Interviewer: The target is a helicase from Embleya, possibly a single domain: MPEGPKPKRTREQAWTIAVSAAAAYRARVGNLEVPRGHVETMVAFDGWPEDVRLGVWVTTTRSRRAKLSGQRIAELDVLGMRWT

The starting nanobody is: QLQLVESGGGLVQPGGSLRLSCEASGFTISNKFMYWYRQAPGKQRELVAFILNPGFTVYADSVKGRFTISRDNAKNTVYLQMNSLRPEDTAIYYCVTVLSDGDTGYAYWGKGTPVTVSS

Modelled complex:
């Protein structure tokens, strides 16, 4: 367990954590059709626990597709993101 | 020339072990999400393991405790150590990453390395 206050997340770190939560869901469930209320519990790259509101994140990210870089879109495509 | 080359697959008895390697050429893996997928005949591709720099790992429930993903950035290589292999692990194993071409990202799949676990 890391010591001290939990670090603030940069935008890049937040993206990394969210994609890793999506990967964990995909690996467990076999798809990325995440229920709206789903929370994915994980330990981030720096050892801090994270409760990622993955259902909300997937829905929000889908609605913001036009603002994502092509690389970020492809990272989620590999995990089976439906862009509809 | 961009390449992902998997190796280390083969025929093994149940309970055996294999170590798969995925060597990247033409780009560095040090800051990229790296994925291992597998596909058995007639089945959908399955995410087996995922690693990101700095060493963040994810596993499918079916392989947890038996498989370990790792990376060696100095060798530009990702590994999948597979222990306690079962016939259900029989598949072609693919190394996958995302590459960029300007503003466009695309999935890049290795050629695959076949693994057969005979009962």
């Amino acid at each position: 367990m890391p010591e001290g206050p939990k670090p603030k997340r940069t935008r890049e770190q937040a993206w990394t954590i969210a994609v890793s939560a999506a990967a964990a869901y995909r690996a467990r469930v076999g798809n990325l059709e995440v229920p709206r209320g789903h929370v994915e519990t994980m330990v981030a790259f720096d050892g801090w626990p994270e409760d990622v509101r993955l259902g909300v994140w997937v829905t929000t990210t889908r609605s913001r597709r036009a603002k994502l870089s092509g690389q970020r879109i492809a990272e989620l495509d590999v995990l089976g993101m439906r862009w509809t | 020339q961009l390449q992902l080359v998997e190796s280390g697959g083969g025929l093994v008895q149940p309970g055996g072990s294999l170590r798969l390697s995925c060597e990247a050429s033409g780009f560095t893996i040090s800051n990229k999400f790296m994925y291992w997928y597998r596909q058995a005949p007639g089945k959908q591709r399955e995410l087996v393991a995922f690693i990101l720099n700095p060493g963040f790992t994810v596993y499918a429930d079916s392989v947890k405790g038996r498989f370990t993903i790792s990376r060696d950035n100095a060798k530009n290589t990702v590994y999948l150590q597979m222990n306690s292999l079962r016939p259900e692990d029989t598949a072609i194993y693919y190394c996958v990453t995302v590459l960029s071409d300007g503003d466009t990202g695309y999935a890049y799949w290795g050629k695959g390395t076949p693994v057969t676990v005979s009962s």

Designer: All structures and binding effects here are model predictions, so experiments might show something different.

Interviewer: Numbering sequentially along each chain, what does the nanobody mutation pair F33→E + A107→L do?

Designer: It is predicted to be harmful, and no reliable pose emerges. F33 in CDR1 originally rests against target T16, V19 and E75, while A107 in CDR3 grazes target A74 and V78. Glutamate might repel E75, but the leucine could also contribute.

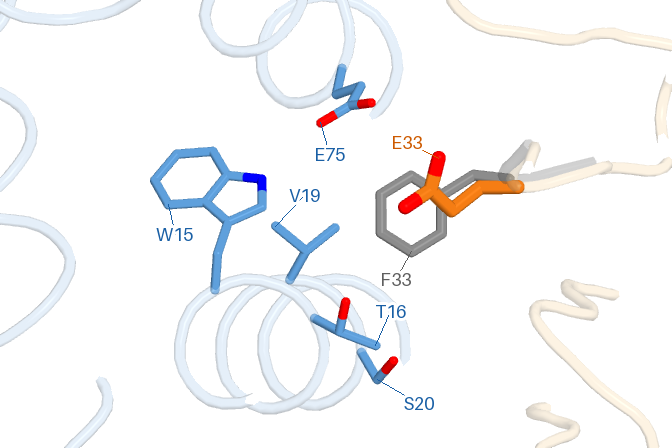
F33→E is overlaid on the baseline pose near target T16, V19 and E75, with the old side chain gray, the new orange and target residues blue. Dashes in these pictures mark polar contacts in a single prediction; some don't hold up in repeat predictions, and the text doesn't count them.

Interviewer: What about F50→L + L52→N in CDR2?

Designer: The modelled interaction gets much stronger, and this becomes the baseline. N52 keeps the contact with target T16 and adds a hydrogen bond to target S20, which leucine's side chain cannot make. L50 only brushes target A23, where F50 covers V19, S20 and A23. The new bond plausibly explains the gain, though neither mutation appears alone.

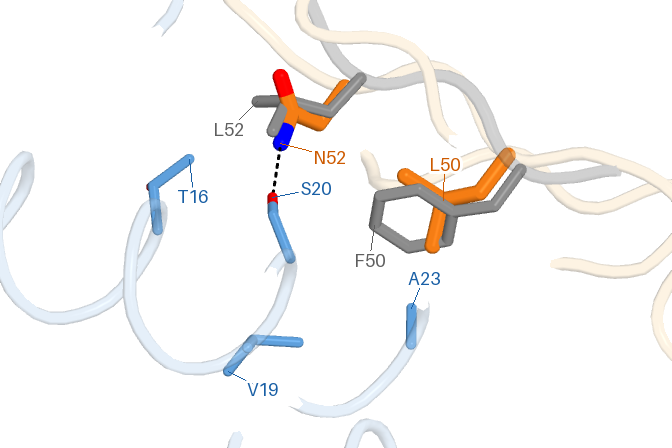
F50→L + L52→N is shown beside target T16, V19, S20 and A23.

Interviewer: And L50→I + G105→L?

Designer: It underperforms badly in silico. I50 sits closer against target A23, and L105 in CDR3 turns glancing contacts with target G70 and Q71 into packing. However, binder S100 loses its hydrogen bond to Q71, perhaps because replacing flexible glycine reshapes the loop.

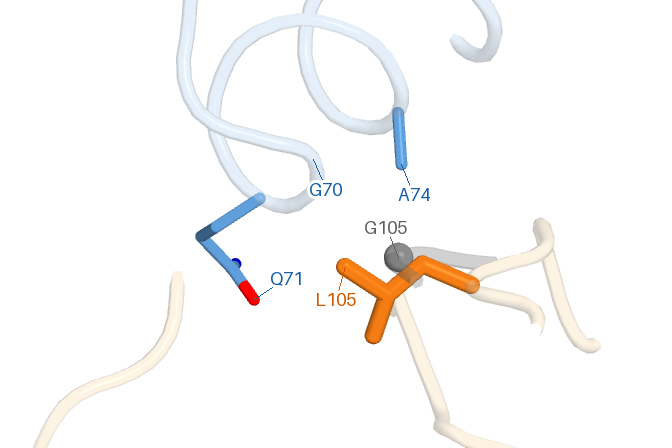
G105→L is shown with target G70, Q71 and A74.

Interviewer: How does L50→I + V58→Y fare?

Designer: It scores below the baseline. I50 again meets target A23, while Y58 in CDR2 trades that residue for target M42. Binder F33, Y35 and L47 lose contacts too, suggesting that the new shapes disturb the surrounding fit.

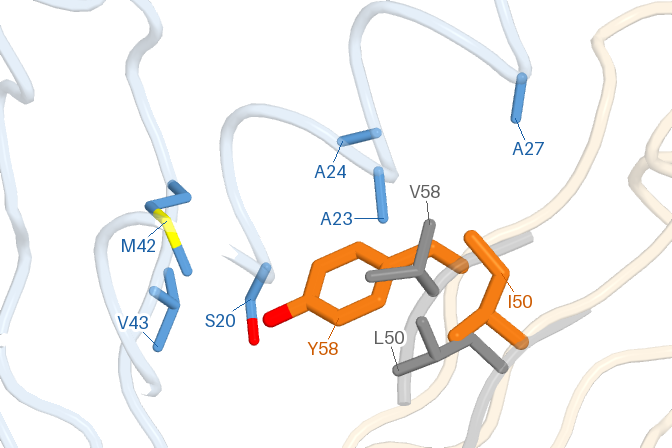
L50→I + V58→Y appears beside target S20, A23, A24 and M42.

Interviewer: What happens with N52→L + P54→I + F56→Y, all in CDR2?

Designer: The modelled interaction gets much weaker. L52 loses the hydrogen bond to target S20. In the baseline, P54 touches target F45, and F56 lies against target I17, S20 and M42 through F45. Neither replacement holds a steady contact, so the loop appears to release this largely nonpolar patch.

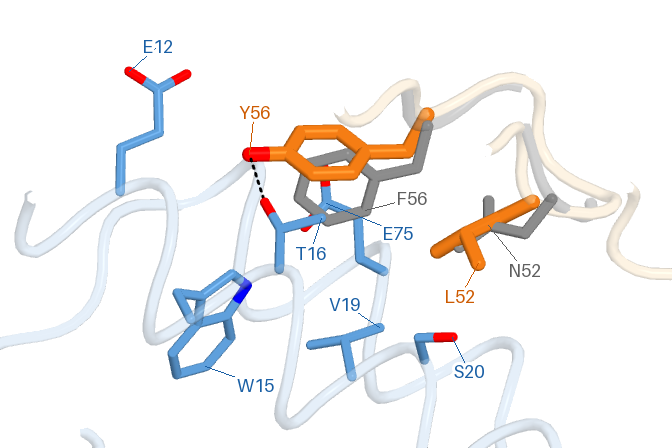
N52→L + F56→Y is shown near target T16, V19 and S20, with the old binder laid onto the new pose.

Interviewer: And F56→Y + G105→D + A107→L?

Designer: That is predicted to be strongly deleterious. It adds a hydroxyl at the nonpolar patch, a charge near target G70 and bulk near target V78. Without a trustworthy pose, the contacts cannot tell us which matters.

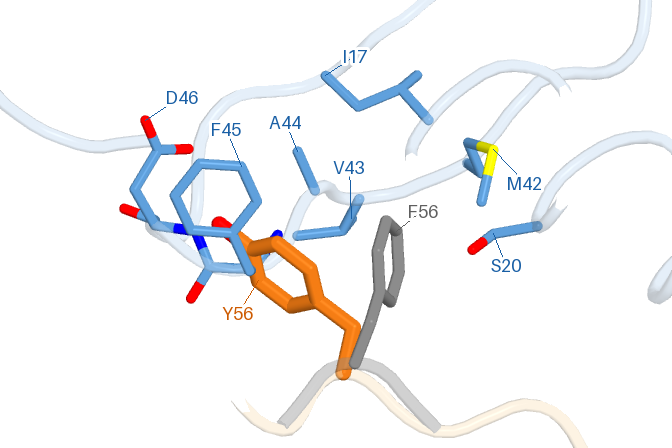
F56→Y is overlaid on the baseline pose near target S20 and M42 through F45.

Interviewer: What comes of F33→L + V98→T + D103→A?

Designer: It is predicted to be helpful, and all three carry forward. In CDR3, T98 keeps valine's contacts with target A74 and E75 and hydrogen-bonds to Q71, while binder S100 stops doing so. L33 retains only target E75, and position 103 still just skims target G70. Binder Y35 regains a bond to the E75 backbone. These bonds may help, but no single mutation can take credit.

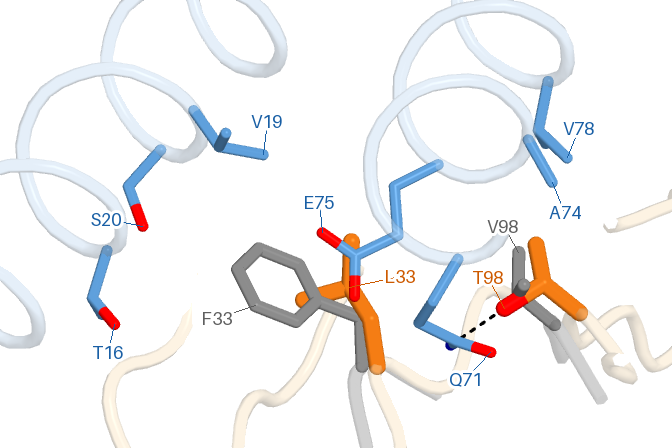
F33→L + V98→T appears with target V19, Q71, A74 and E75.

Interviewer: How about L50→P + P54→T + T98→P?

Designer: It scores far below the baseline. P50 still grazes target A23, but T54 lets go of target F45, P98 loses the bond to target Q71, and the pose shifts. Proline restricts the backbone, so adding and removing it may distort the binding surface.

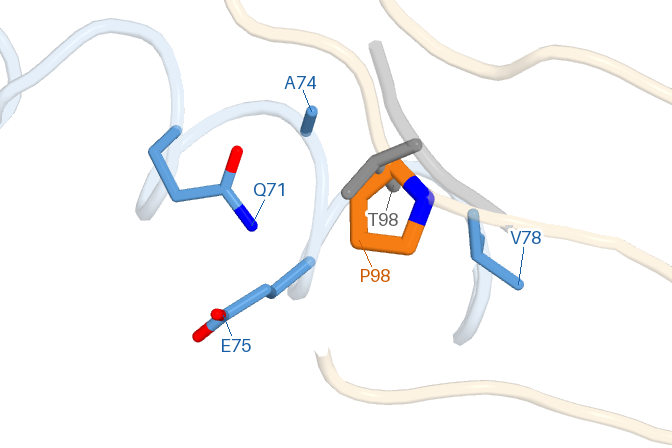
T98→P is shown beside target Q71, A74 and E75.

Interviewer: What does L33→M + L99→Y do?

Designer: It is predicted to be neutral, so the baseline stays. M33 touches target V19 instead of E75, possibly an even trade. In CDR3, Y99 remains as marginal to target Q71 as leucine is.

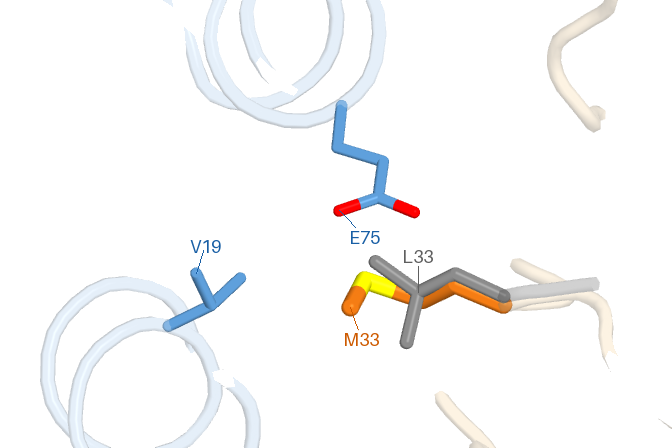
L33→M is shown with target V19 and E75.

Interviewer: And the round with F56→Y + T98→V?

Designer: The modelled interaction gets much weaker. Y56 keeps the patch and even adds a hydrogen bond to the backbone of target V43, while V98 touches target Q71 without bonding to it. The contacts do not readily explain so large a drop. Burying a hydroxyl may cost more in lost hydration than its bond repays.

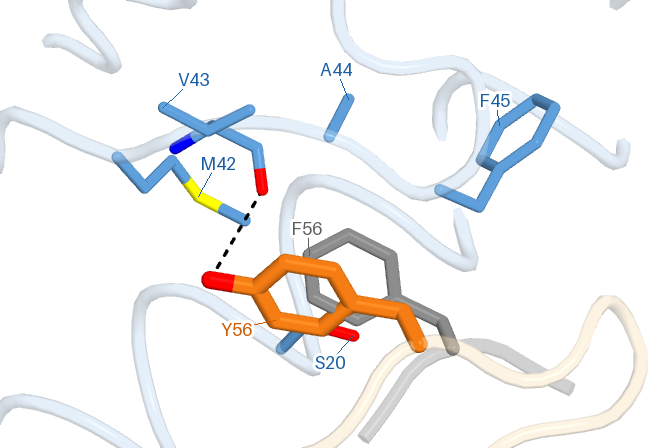
F56→Y appears beside target S20 and M42 through F45.

Interviewer: What about L33→V + T98→R + L99→K?

Designer: It is predicted to be very harmful, with no dependable pose. Arginine may be too large for threonine's place against target Q71, A74 and E75. Shortening residue 33 beside E75, or charging residue 99 near Q71, could also matter.

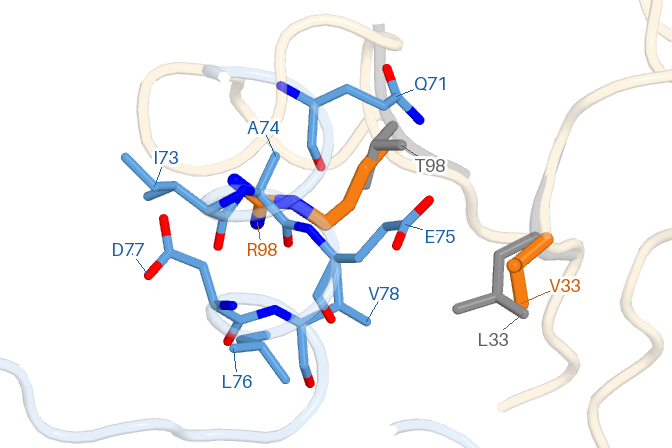
L33→V + T98→R is overlaid on the baseline pose near target Q71, A74 and E75.

Interviewer: How does F56→M + V58→L compare?

Designer: It underperforms by a wide margin in silico. L58 keeps valine's contacts with target S20, A23 and A24, while M56 loses target M42. A flexible chain may cover this patch less well than a flat ring.

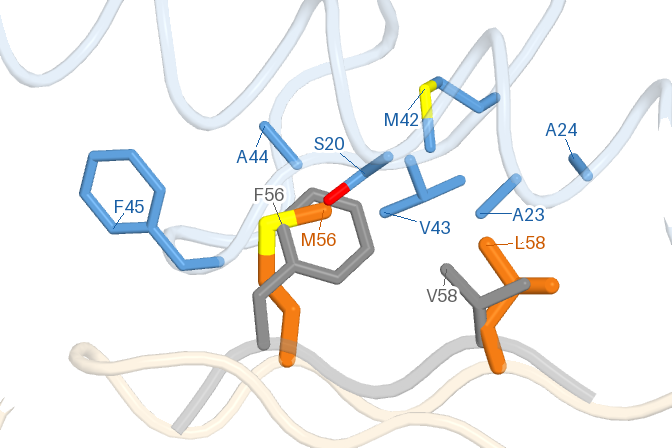
F56→M + V58→L is shown with target S20, A24, M42 and F45.

Interviewer: And L33→F + L50→F + T98→V?

Designer: This is predicted to be beneficial and becomes the baseline. All three restore starting residues. F33 recovers target T16 and V19, F50 lies against target S20 and A23, and V98 contacts target Q71 without the hydrogen bond. Broader packing seems to outweigh that bond, which also makes Y56 the likelier culprit in F56→Y + T98→V.

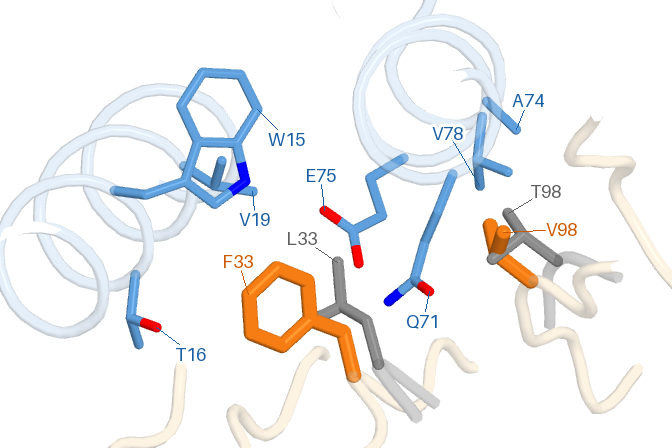
L33→F + T98→V appears beside target T16, V19, Q71 and E75.

Interviewer: What follows from N53→L + G105→D + A107→I?

Designer: It scores far below the baseline. Residue 53 in CDR2 loses its faint contact with target T16, D105 settles against target G70, and I107 reaches target D77 and V78. Meanwhile, binder V96 loses V78, and framework R45 loses its backbone hydrogen bond to target R26. The new contacts may displace more useful ones.

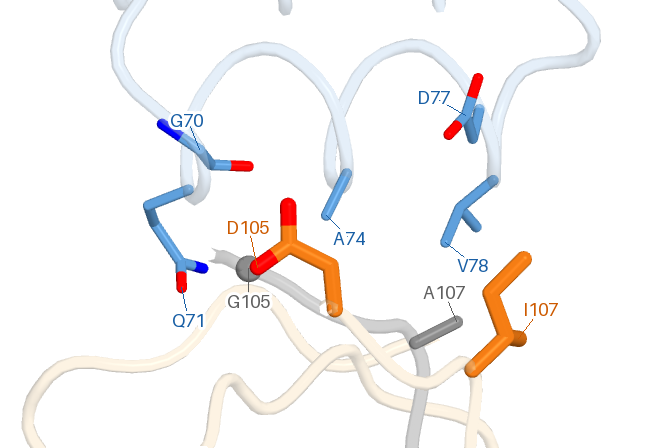
G105→D + A107→I is shown with target G70, D77 and V78.

Interviewer: And N53→I + G105→E?

Designer: It is predicted to be harmless but no better, so the baseline stands. I53 leaves target T16, E105 lies against target G70 and Q71, and binder F56 loses target A44 and F45. Gains and losses may cancel. Evidently position 105 need not always be glycine.

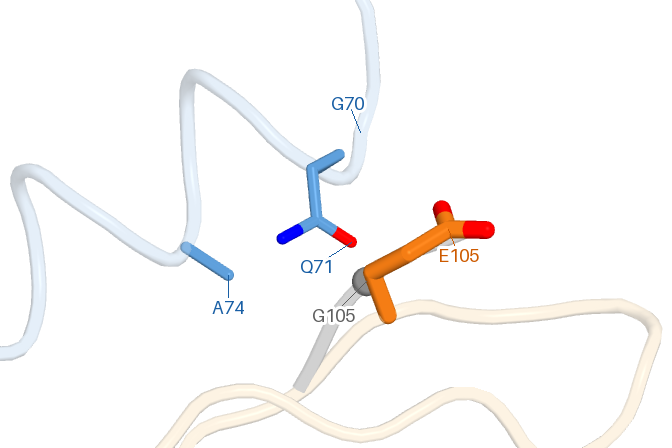
G105→E appears beside target G70, Q71 and A74.

Interviewer: What does Y35→R + F56→L + G105→S do?

Designer: The modelled interaction gets far weaker, and its geometry is uncertain. In the baseline, Y35 in CDR1 bonds to the backbone of target E75 and rests on V78 and L79. Removing both that ring and F56 probably costs more than adding serine near target G70.

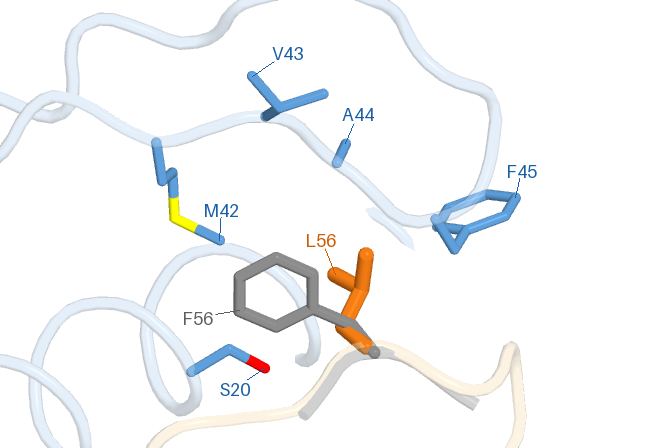
F56→L is overlaid on the baseline pose near target S20 and M42 through F45.

Interviewer: How about Y35→M + N52→T + G105→L?

Designer: It is predicted to be highly deleterious, with no convincing pose. Methionine lacks the hydroxyl that bonds to target E75, threonine may not reach target S20, and leucine adds bulk near target G70. Any of these could contribute.

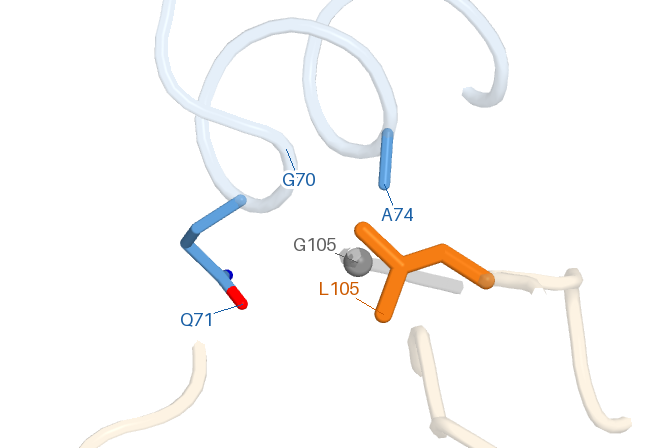
G105→L is shown near target G70, Q71 and A74.

Interviewer: And Y35→H + V58→D + V98→Y?

Designer: It underperforms severely in silico and cannot be placed reliably. Histidine may fall short of target E75, aspartate brings charge to nonpolar target A23 and A24, and tyrosine may crowd the target helix around A74.

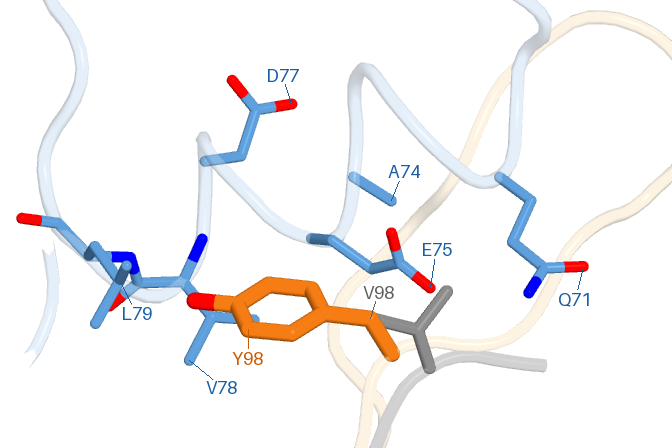
V98→Y is overlaid on the baseline pose near target Q71, A74 and E75.

Interviewer: Which design comes out best overall?

Designer: The baseline reached with L33→F + L50→F + T98→V: QLQLVESGGGLVQPGGSLRLSCEASGFTISNKFMYWYRQAPGKQRELVAFINNPGFTVYADSVKGRFTISRDNAKNTVYLQMNSLRPEDTAIYYCVTVLSDGATGYAYWGKGTPVTVSS

It differs from the start only by L52→N + D103→A, yet its predicted binding is far better, with a confidently modelled interface. The bond from N52 to target S20 is the more visible explanation, although neither mutation is isolated.

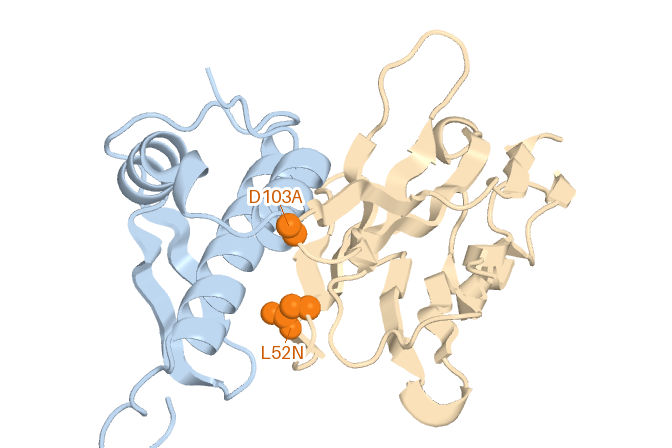
The final complex shows the target in pale blue and the binder in pale orange, with the side chains from L52→N + D103→A as orange spheres.

Interviewer: So what does this target want from a binder?

Designer: The predictions favor nonpolar packing with a few well-placed hydrogen bonds. In CDR2, that means phenylalanine at 56 against target M42 through F45, asparagine at 52 for target S20, proline at 54 by target F45, and F50 and compact V58 around target A23.

In CDR1, they favor F33 spanning target V19 and E75, and Y35 bonding to the E75 backbone. Small binder V96 and V98 fit the target helix from Q71 to V78, while framework Y37 and L47 cover target V78 and the region around R26.

They disfavor replacing F56, even with tyrosine, replacing Y35 or N52, putting isoleucine or proline at 50, and adding bulk at 58, 98 or 107. These warnings all come from combined mutations, so they apply most firmly to those combinations.